The target was a DUF523 domain-containing protein from Desulfovibrionaceae, possibly a single domain of a longer chain.

Target sequence: MEYVVSACLAGCHCRYDGKTTPDEHVLELVRQGRALPLCPEQLGGLPTPRSPFELLQGCALDRDGNDITPAMLHGVDEAMHLVRLAGCTRAILKSRSPSCGFGIIYDGTFSGIQVAGNGLFADRLHREGVVVESLDASPVD

The starting design was a 65-residue minibinder with two helices.

Starting sequence: SYYEYSEEWMEIMLKVAKKLFEKIKEKGGKEEDVKKLAKIVSDQFFPNNKEGKEKLLKEYKKLME

Predicted starting complex, target first:
């Protein structure tokens, strides 16, 4: 498959709030069998719905103060295993996500403040030479 | 509230899963890689949909035979 995509962009109800963020272009790639939809948070064993998390100093911290870094690293490892097997060379990822954000993420304070940085999955994909693009989409039920 | 998927959407996701299983087998993927993928895809595509998970497992078993 040419693309790996954030599962929420492909219509999966995998967001922390149980919503989806479908994008018509991503949906068409999925229908054509050109895109692999993945959610590293669910692959890490996190429930849906779940407490949201942000990145702070390399750690994944949820709103309740739990350190979910080991779960997220496991989920990213599982996602990268599938990316390698599928042979993905491009990625379309949900913007600002602590998993999938590319170039911009939240600052770890749950205050809506944005900083330069990459989500854990986006960073791993980029380091392995996958061409990452970021996409805005609005959550729906 | 978290929501149920439409029947049409389930069929599309099963087709995607089947195509992915076939592609991994073509690349020389081992049975353990395909089994691991089946679990991951099941949890990703059908996180709260038992029927979708069961259909996916049936497609997985066909590929392994």
């Amino acid at each position: 498959m040419e693309y790996v995509v954030s599962a929420c962009l492909a219509g999966c109800h995998c967001r922390y709030d149980g919503k989806t963020t479908p994008d018509e272009h991503v949906l068409e790639l999925v229908r054509q069998g050109r895109a692999l939809p993945l959610c590293p948070e669910q692959l890490g064993g996190l429930p849906t719905p779940r407490s949201p998390f942000e990145l702070l100093q390399g750690c994944a911290l949820d709103r309740d103060g739990n350190d979910i870094t080991p779960a997220m690293l496991h989920g990213v490892d599982e996602a990268m295993h599938l990316v390698r097997l599928a042979g993905c060379t491009r990625a379309i990822l949900k913007s600002r996500s602590p998993s999938c954000g590319f170039g911009i993420i939240y600052d770890g304070t749950f205050s809506g403040i944005q900083v330069a940085g990459n989500g854990l999955f986006a960073d791993r994909l980029h380091r392995e030479g996958v061409v990452v693009e970021s996409l805005d989409a609005s959550p729906v039920d | 509230s978290y929501y149920e998927y439409s029947e049409e959407w389930m069929e599309i996701m099963l087709k995607v899963a089947k195509k992915l299983f076939e592609k991994i087998k073509e690349k020389g993927g081992k049975e353990e890689d395909v089994k691991k993928l089946a679990k991951i895809v099941s949890d990703q595509f059908f996180p709260n949909n038992k029927e979708g998970k069961e259909k996916l497992l049936k497609e997985y078993k066909k590929l392994m035979e």

The site ran from a target loop carrying Gly11 and His13, across Val30 and the strand residues Leu36 and Pro37, to a largely nonpolar patch around Leu43, Leu82 and Leu85. All structures and outcomes here were computed, and none was verified by experiment.

## Design 1: K36E

The K36E variant was predicted to bind about as well as the starting design. Lys36, on the binder's second helix, had formed a salt bridge with target Glu78, whereas Glu36 made no lasting contact. Reversing the charge had no net cost, which suggested that the salt bridge was dispensable. The starting design remained the best so far.

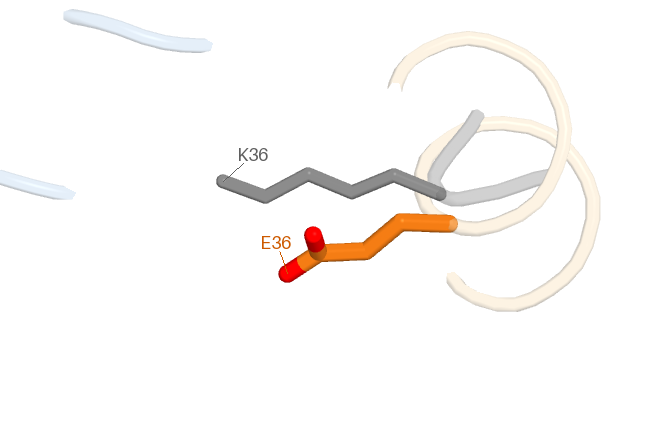
K36E, with the old binder overlaid on the new pose and no target residue near enough to draw; close-ups show the old side chain in gray, the new in orange and target residues in blue. The close-ups each come from a single predicted structure, whose polar contacts are dashed; a bond that most other predictions lack is treated as absent in the text.

## Design 2: L20V

With the best design so far as the baseline, L20V left predicted affinity about unchanged. Leu20, on the binder's first helix, had rested against target Met1 and Leu36. Valine kept Leu36 and reached Ala86 in place of Met1. A smaller nonpolar side chain apparently served equally well, and the substitution was not kept.

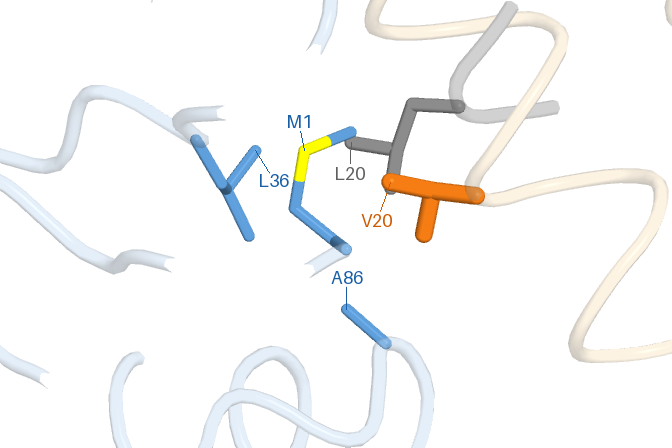
L20V beside target Met1, Leu36 and Ala86.

## Design 3: Q44R

If tested, Q44R would be expected to fall far behind the best design so far. Gln44, on the binder's second helix, had lain against target Leu38 and Cys39 and hydrogen-bonded to the Cys39 backbone. With arginine, the binder could not be placed reliably. A long, charged side chain probably fitted poorly among these uncharged residues, and Gln44 stayed.

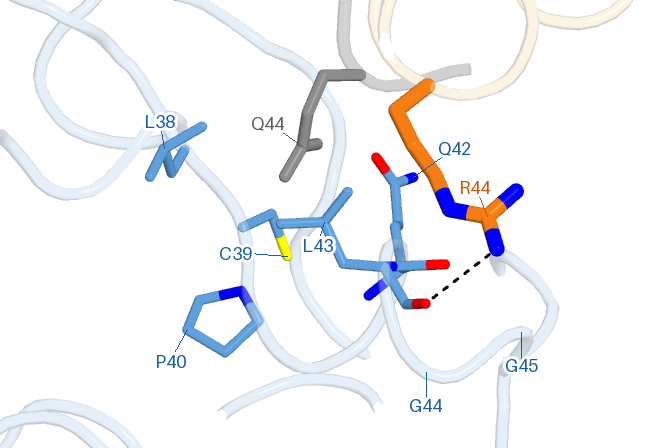
Q44R with target residues including Leu38, Cys39, Gln42 and Leu43.

## Design 4: Y3S

Next came Y3S, which tended to leave modelled binding alone. Tyr3, in the binder's N-terminal loop, had touched target His13 and Asp141, while serine only grazed His13. The ring seemed to add little in this pose, but removing it brought no gain, so the tyrosine was retained.

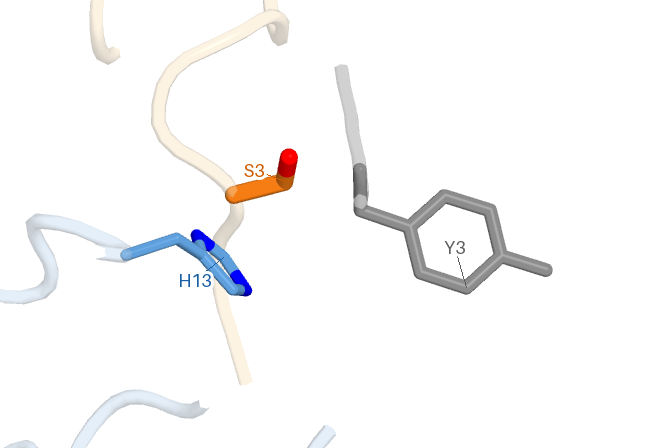
Y3S near target His13, with the old binder overlaid on the new pose.

## Design 5: W9Q

W9Q seemed to diminish predicted affinity. Trp9, on the binder's first helix, had lain over target Gly11, and the glutamine variant had no dependable pose. Glycine leaves the backbone exposed for a flat ring to cover, a job that a flexible, polar side chain probably could not do. The substitution was discarded.

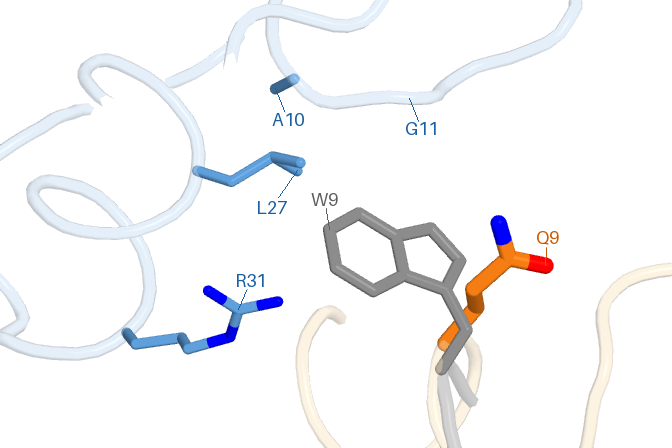
W9Q with target Ala10, Gly11, Leu27 and Arg31.

## Design 6: L20D

The computed effect of L20D on binding was strongly detrimental. The binder's Leu20 had contacted target Met1 and Leu36, and with aspartate its placement became uncertain. Since valine had been tolerated, the likely problem was the charge, which is costly to strip of water and bury against nonpolar groups. Leucine stayed.

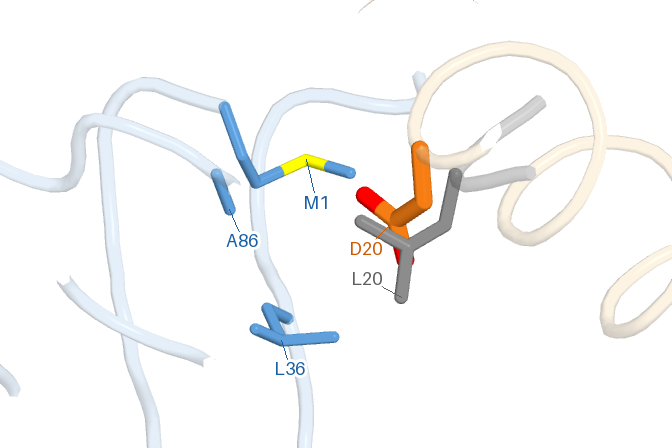
L20D beside target Met1, Leu36 and Ala86.

## Design 7: I40L

The I40L variant was predicted to bind about as well as the best design so far. Ile40, on the binder's second helix, had sat against target Leu43 and Leu82. Leucine met target Glu78 instead, and the pose shifted, bringing binder Tyr3 to target Leu27 and Arg31. Gains and losses may have cancelled, and the substitution was not adopted.

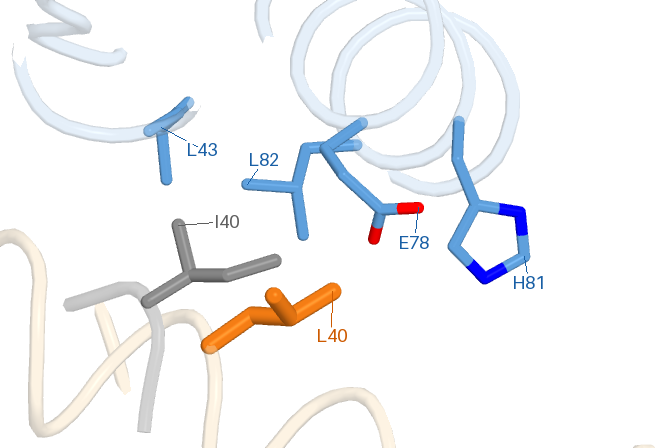
I40L among target Leu43, Glu78, His81 and Leu82.

## Design 8: V16E

Relative to the best design so far, V16E sharply lowered predicted affinity. Val16, on the binder's first helix, had been in contact with target Val30, and glutamate left the complex without a trustworthy pose. Both the extra length and the charge may have been hard to accommodate at this nonpolar contact. Valine was retained.

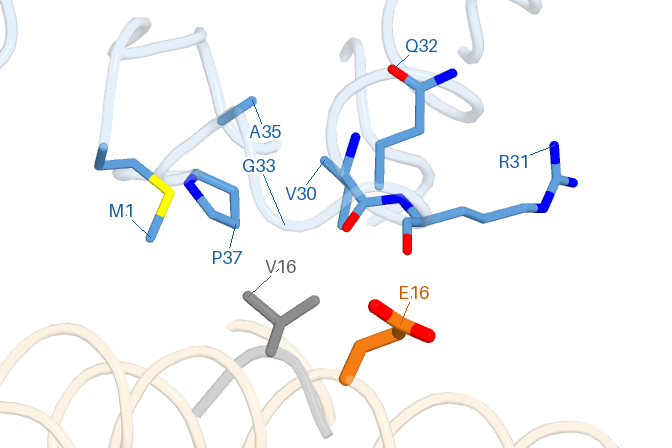
V16E with target residues including Met1, Val30, Ala35 and Pro37.

## Design 9: Y2R

In a test, Y2R would be expected to come out level with the best design so far. The binder's Tyr2, in the N-terminal loop, had hydrogen-bonded to the backbone of target His13 and leaned on His13 and Thr48. Arginine held no persistent contact. As with Y3S, the loop appeared forgiving, and the substitution was not carried forward.

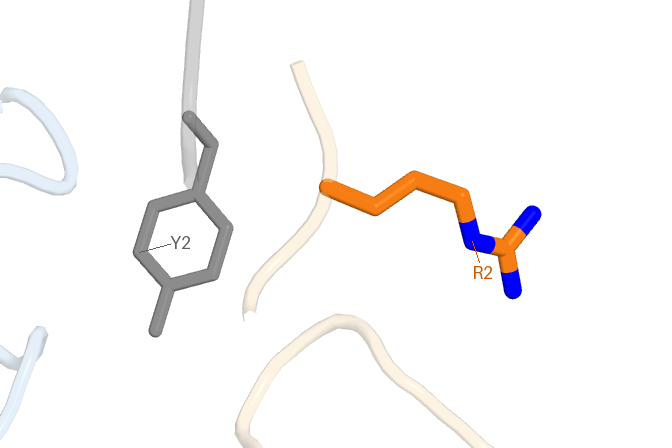
Y2R, with the old binder overlaid on the new pose and no target residue near enough to draw.

## Design 10: I40V

Then came I40V, which made little difference to modelled binding. The binder's Ile40 had touched both target Leu43 and Leu82, and the shorter valine kept only Leu43. Together with I40L, this suggested that the exact shape of the aliphatic side chain mattered little here. The starting design was still the best so far.

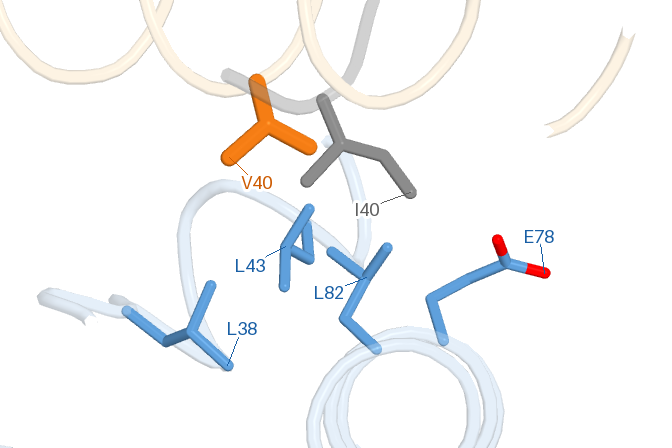
I40V among target Leu38, Leu43, Glu78 and Leu82.

## Design 11: M13F

M13F appeared to reduce computed affinity. Met13, on the binder's first helix, had only brushed target Ala10 and Val30, yet phenylalanine gave no reliable pose. Those light contacts did not explain the loss, though a rigid ring may have lacked room where flexible methionine could adapt. Methionine stayed.

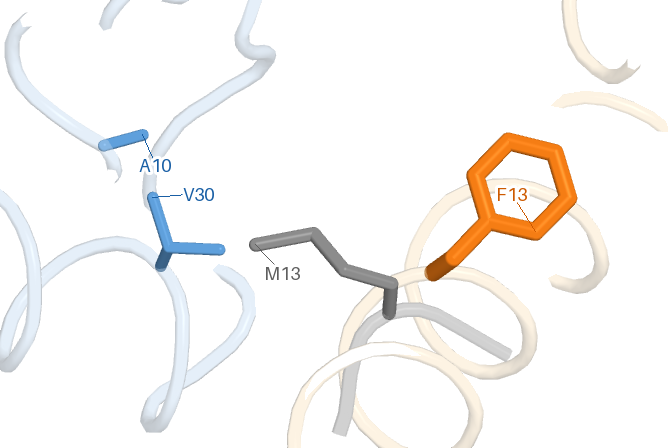
M13F near target Ala10 and Val30.

## Design 12: D33E

The predicted effect of D33E on binding was favorable. Asp33, on the binder's second helix, had hydrogen-bonded to target His81, while the longer glutamate had no stable contact in this model. Elsewhere, binder Tyr3 gained target Leu27 and binder Glu4 formed a hydrogen bond to target His13, as some other contacts were lost.

The local contacts did not account for the improvement. Glutamate favors helices more than aspartate does, so it may have steadied the binder. This became the best design so far.

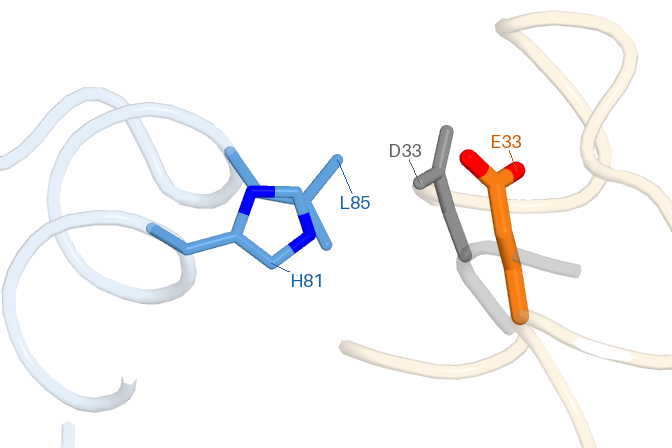
D33E beside target His81 and Leu85.

## Design 13: Q44I

The Q44I variant was predicted to bind better than the best design so far, which now carried D33E. Isoleucine gave up the glutamine's contact with target Leu38 and its hydrogen bond to the Cys39 backbone, and nestled against target Cys39, Gln42 and Leu43. Binder Pro47 also reached target His13, while the salt bridge from binder Lys36 to target Glu78 disappeared.

Compact nonpolar packing seemed to be worth more here than the hydrogen bond, a reading consistent with the poor showing of arginine. Q44I was carried forward with D33E.

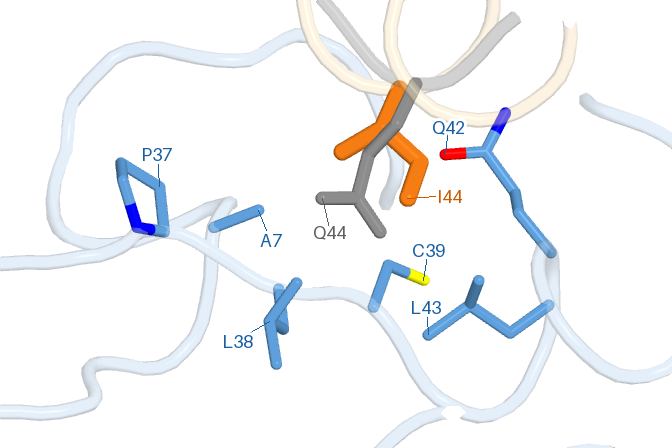
Q44I with target residues including Leu38, Cys39, Gln42 and Leu43.

## Design 14: L20F

Against the best design so far, L20F lowered predicted affinity. The binder's Leu20 by now lay against target Leu36 and Leu82, and phenylalanine kept both and added Ala86. The wider contact did not explain the decline, but the ring may have crowded a space that suited leucine or valine. The substitution was dropped.

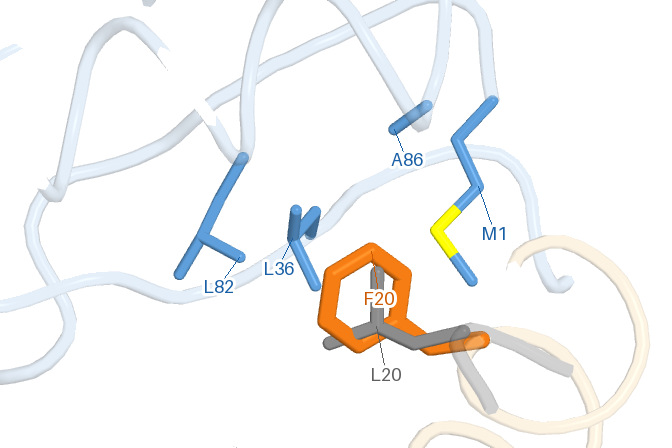
L20F among target Met1, Leu36, Leu82 and Ala86.

## Design 15: V16Y

If tested, V16Y would be expected to trail the best design so far by a wide margin. The binder's Val16 now lightly touched target Met1, Val30, Ala35 and Pro37. With tyrosine, no convincing pose emerged. The valine apparently occupied a shallow hollow with no room for a ring, and it was kept.

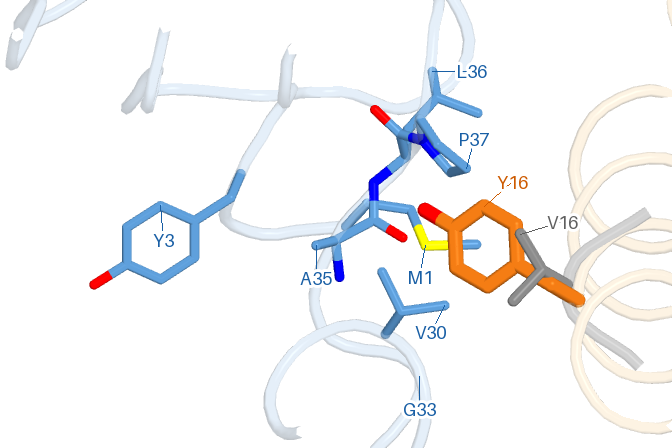
V16Y with target residues including Met1, Val30, Ala35 and Pro37.

## Design 16: V16R

Next was V16R, which greatly worsened modelled binding. Arginine replaced the same lightly contacting valine, and again the binder's position could not be established. Acidic, aromatic and basic replacements had all fared badly, so the likeliest common cause was that each was larger and more polar than valine. Val16 remained in the binder.

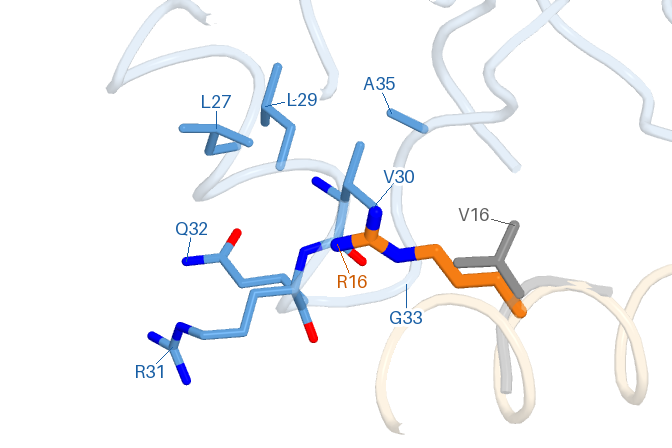
V16R overlaid on the earlier design's pose, with target residues including Val30, Arg31, Gly33 and Ala35.

## Design 17: F45Y

F45Y seemed to enhance predicted affinity greatly. Phe45, on the binder's second helix, had rested on target Pro37. Tyrosine preserved that contact, reached target Cys12 and formed a hydrogen bond to the Pro37 backbone, although binder Ile44 lost touch with target Leu43.

The added hydroxyl probably satisfied a backbone carbonyl while the ring kept its place on the proline. F45Y joined D33E and Q44I in the best design so far.

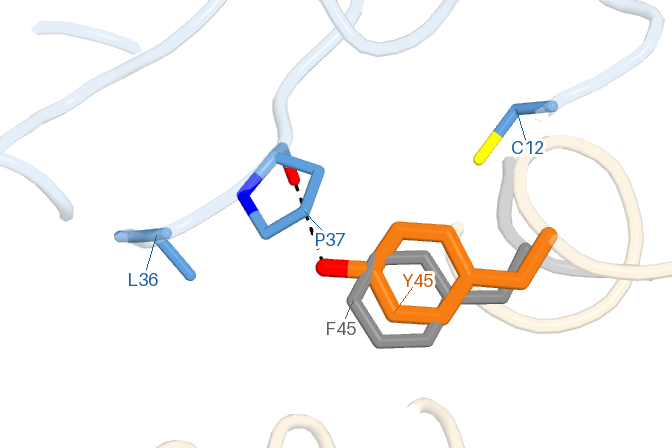
F45Y beside target Cys12, Leu36 and Pro37.

## Design 18: L20F

The computed effect of L20F, this time in the binder carrying Tyr45, was strongly detrimental. As before, phenylalanine retained the leucine's contacts with target Leu36 and Leu82 and added Ala86. The contacts did not reveal why the loss was larger, but a second decline supported the inference that the ring was too bulky. Leucine was kept.

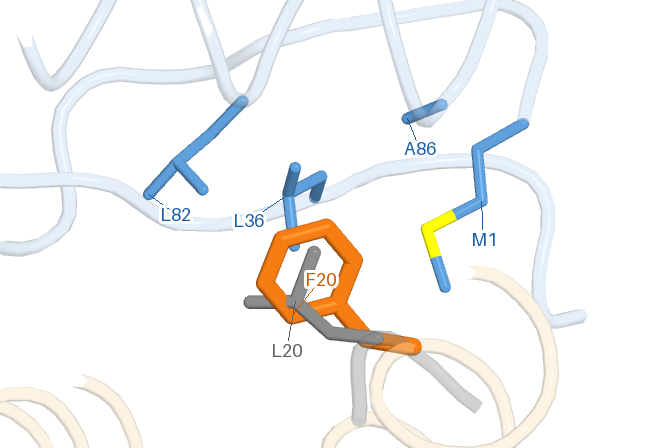
L20F in the binder carrying Tyr45, among target Met1, Leu36, Leu82 and Ala86.

## What the predictions favored

The best design overall was design 17, carrying D33E, Q44I and F45Y. It was predicted to bind far better than the starting design, and its interface was modelled with confidence.

Final sequence: SYYEYSEEWMEIMLKVAKKLFEKIKEKGGKEEEVKKLAKIVSDIYFPNNKEGKEKLLKEYKKLME

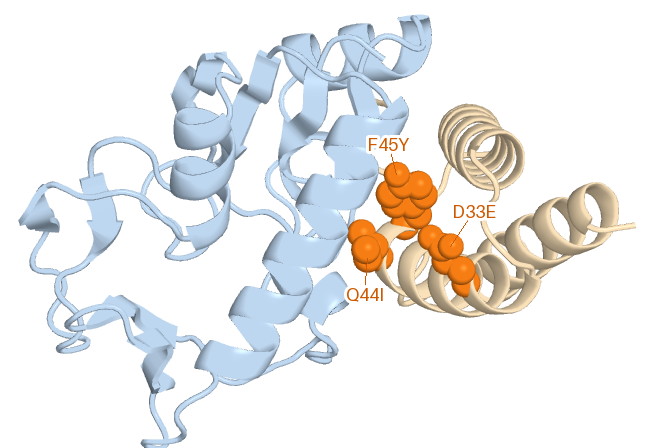
The final complex, with the target in pale blue, the binder in pale orange and the side chains that differ from the start as orange spheres.

On the binder's second helix, the predictions favored tyrosine at position 45, covering target Pro37 and hydrogen-bonding to its backbone, and a compact nonpolar residue at position 44 against target Cys39 and Gln42. Position 40, near target Leu43, accepted isoleucine, leucine or valine. Glutamate was preferred to aspartate at position 33, and in the final model it did hydrogen-bond to target His81, though the reason for its advantage remained uncertain.

On the binder's first helix, they favored tryptophan at position 9 over target Gly11, flexible methionine at 13 by target Pro37, a small nonpolar residue at 16 near target Met1, and leucine or valine at 20 against target Leu36. The binder's Tyr2, Tyr3 and Lys36 could each be replaced in the starting design with little predicted effect.

The changes to avoid, by these predictions, were aromatic rings at binder positions 13, 16 and 20, glutamate or arginine at 16, aspartate at 20, arginine at 44, and trading the ring at 9 for glutamine. Overall, the models favored nonpolar side chains sized to the available space, with a hydrogen bond to the target's backbone added where packing could be preserved.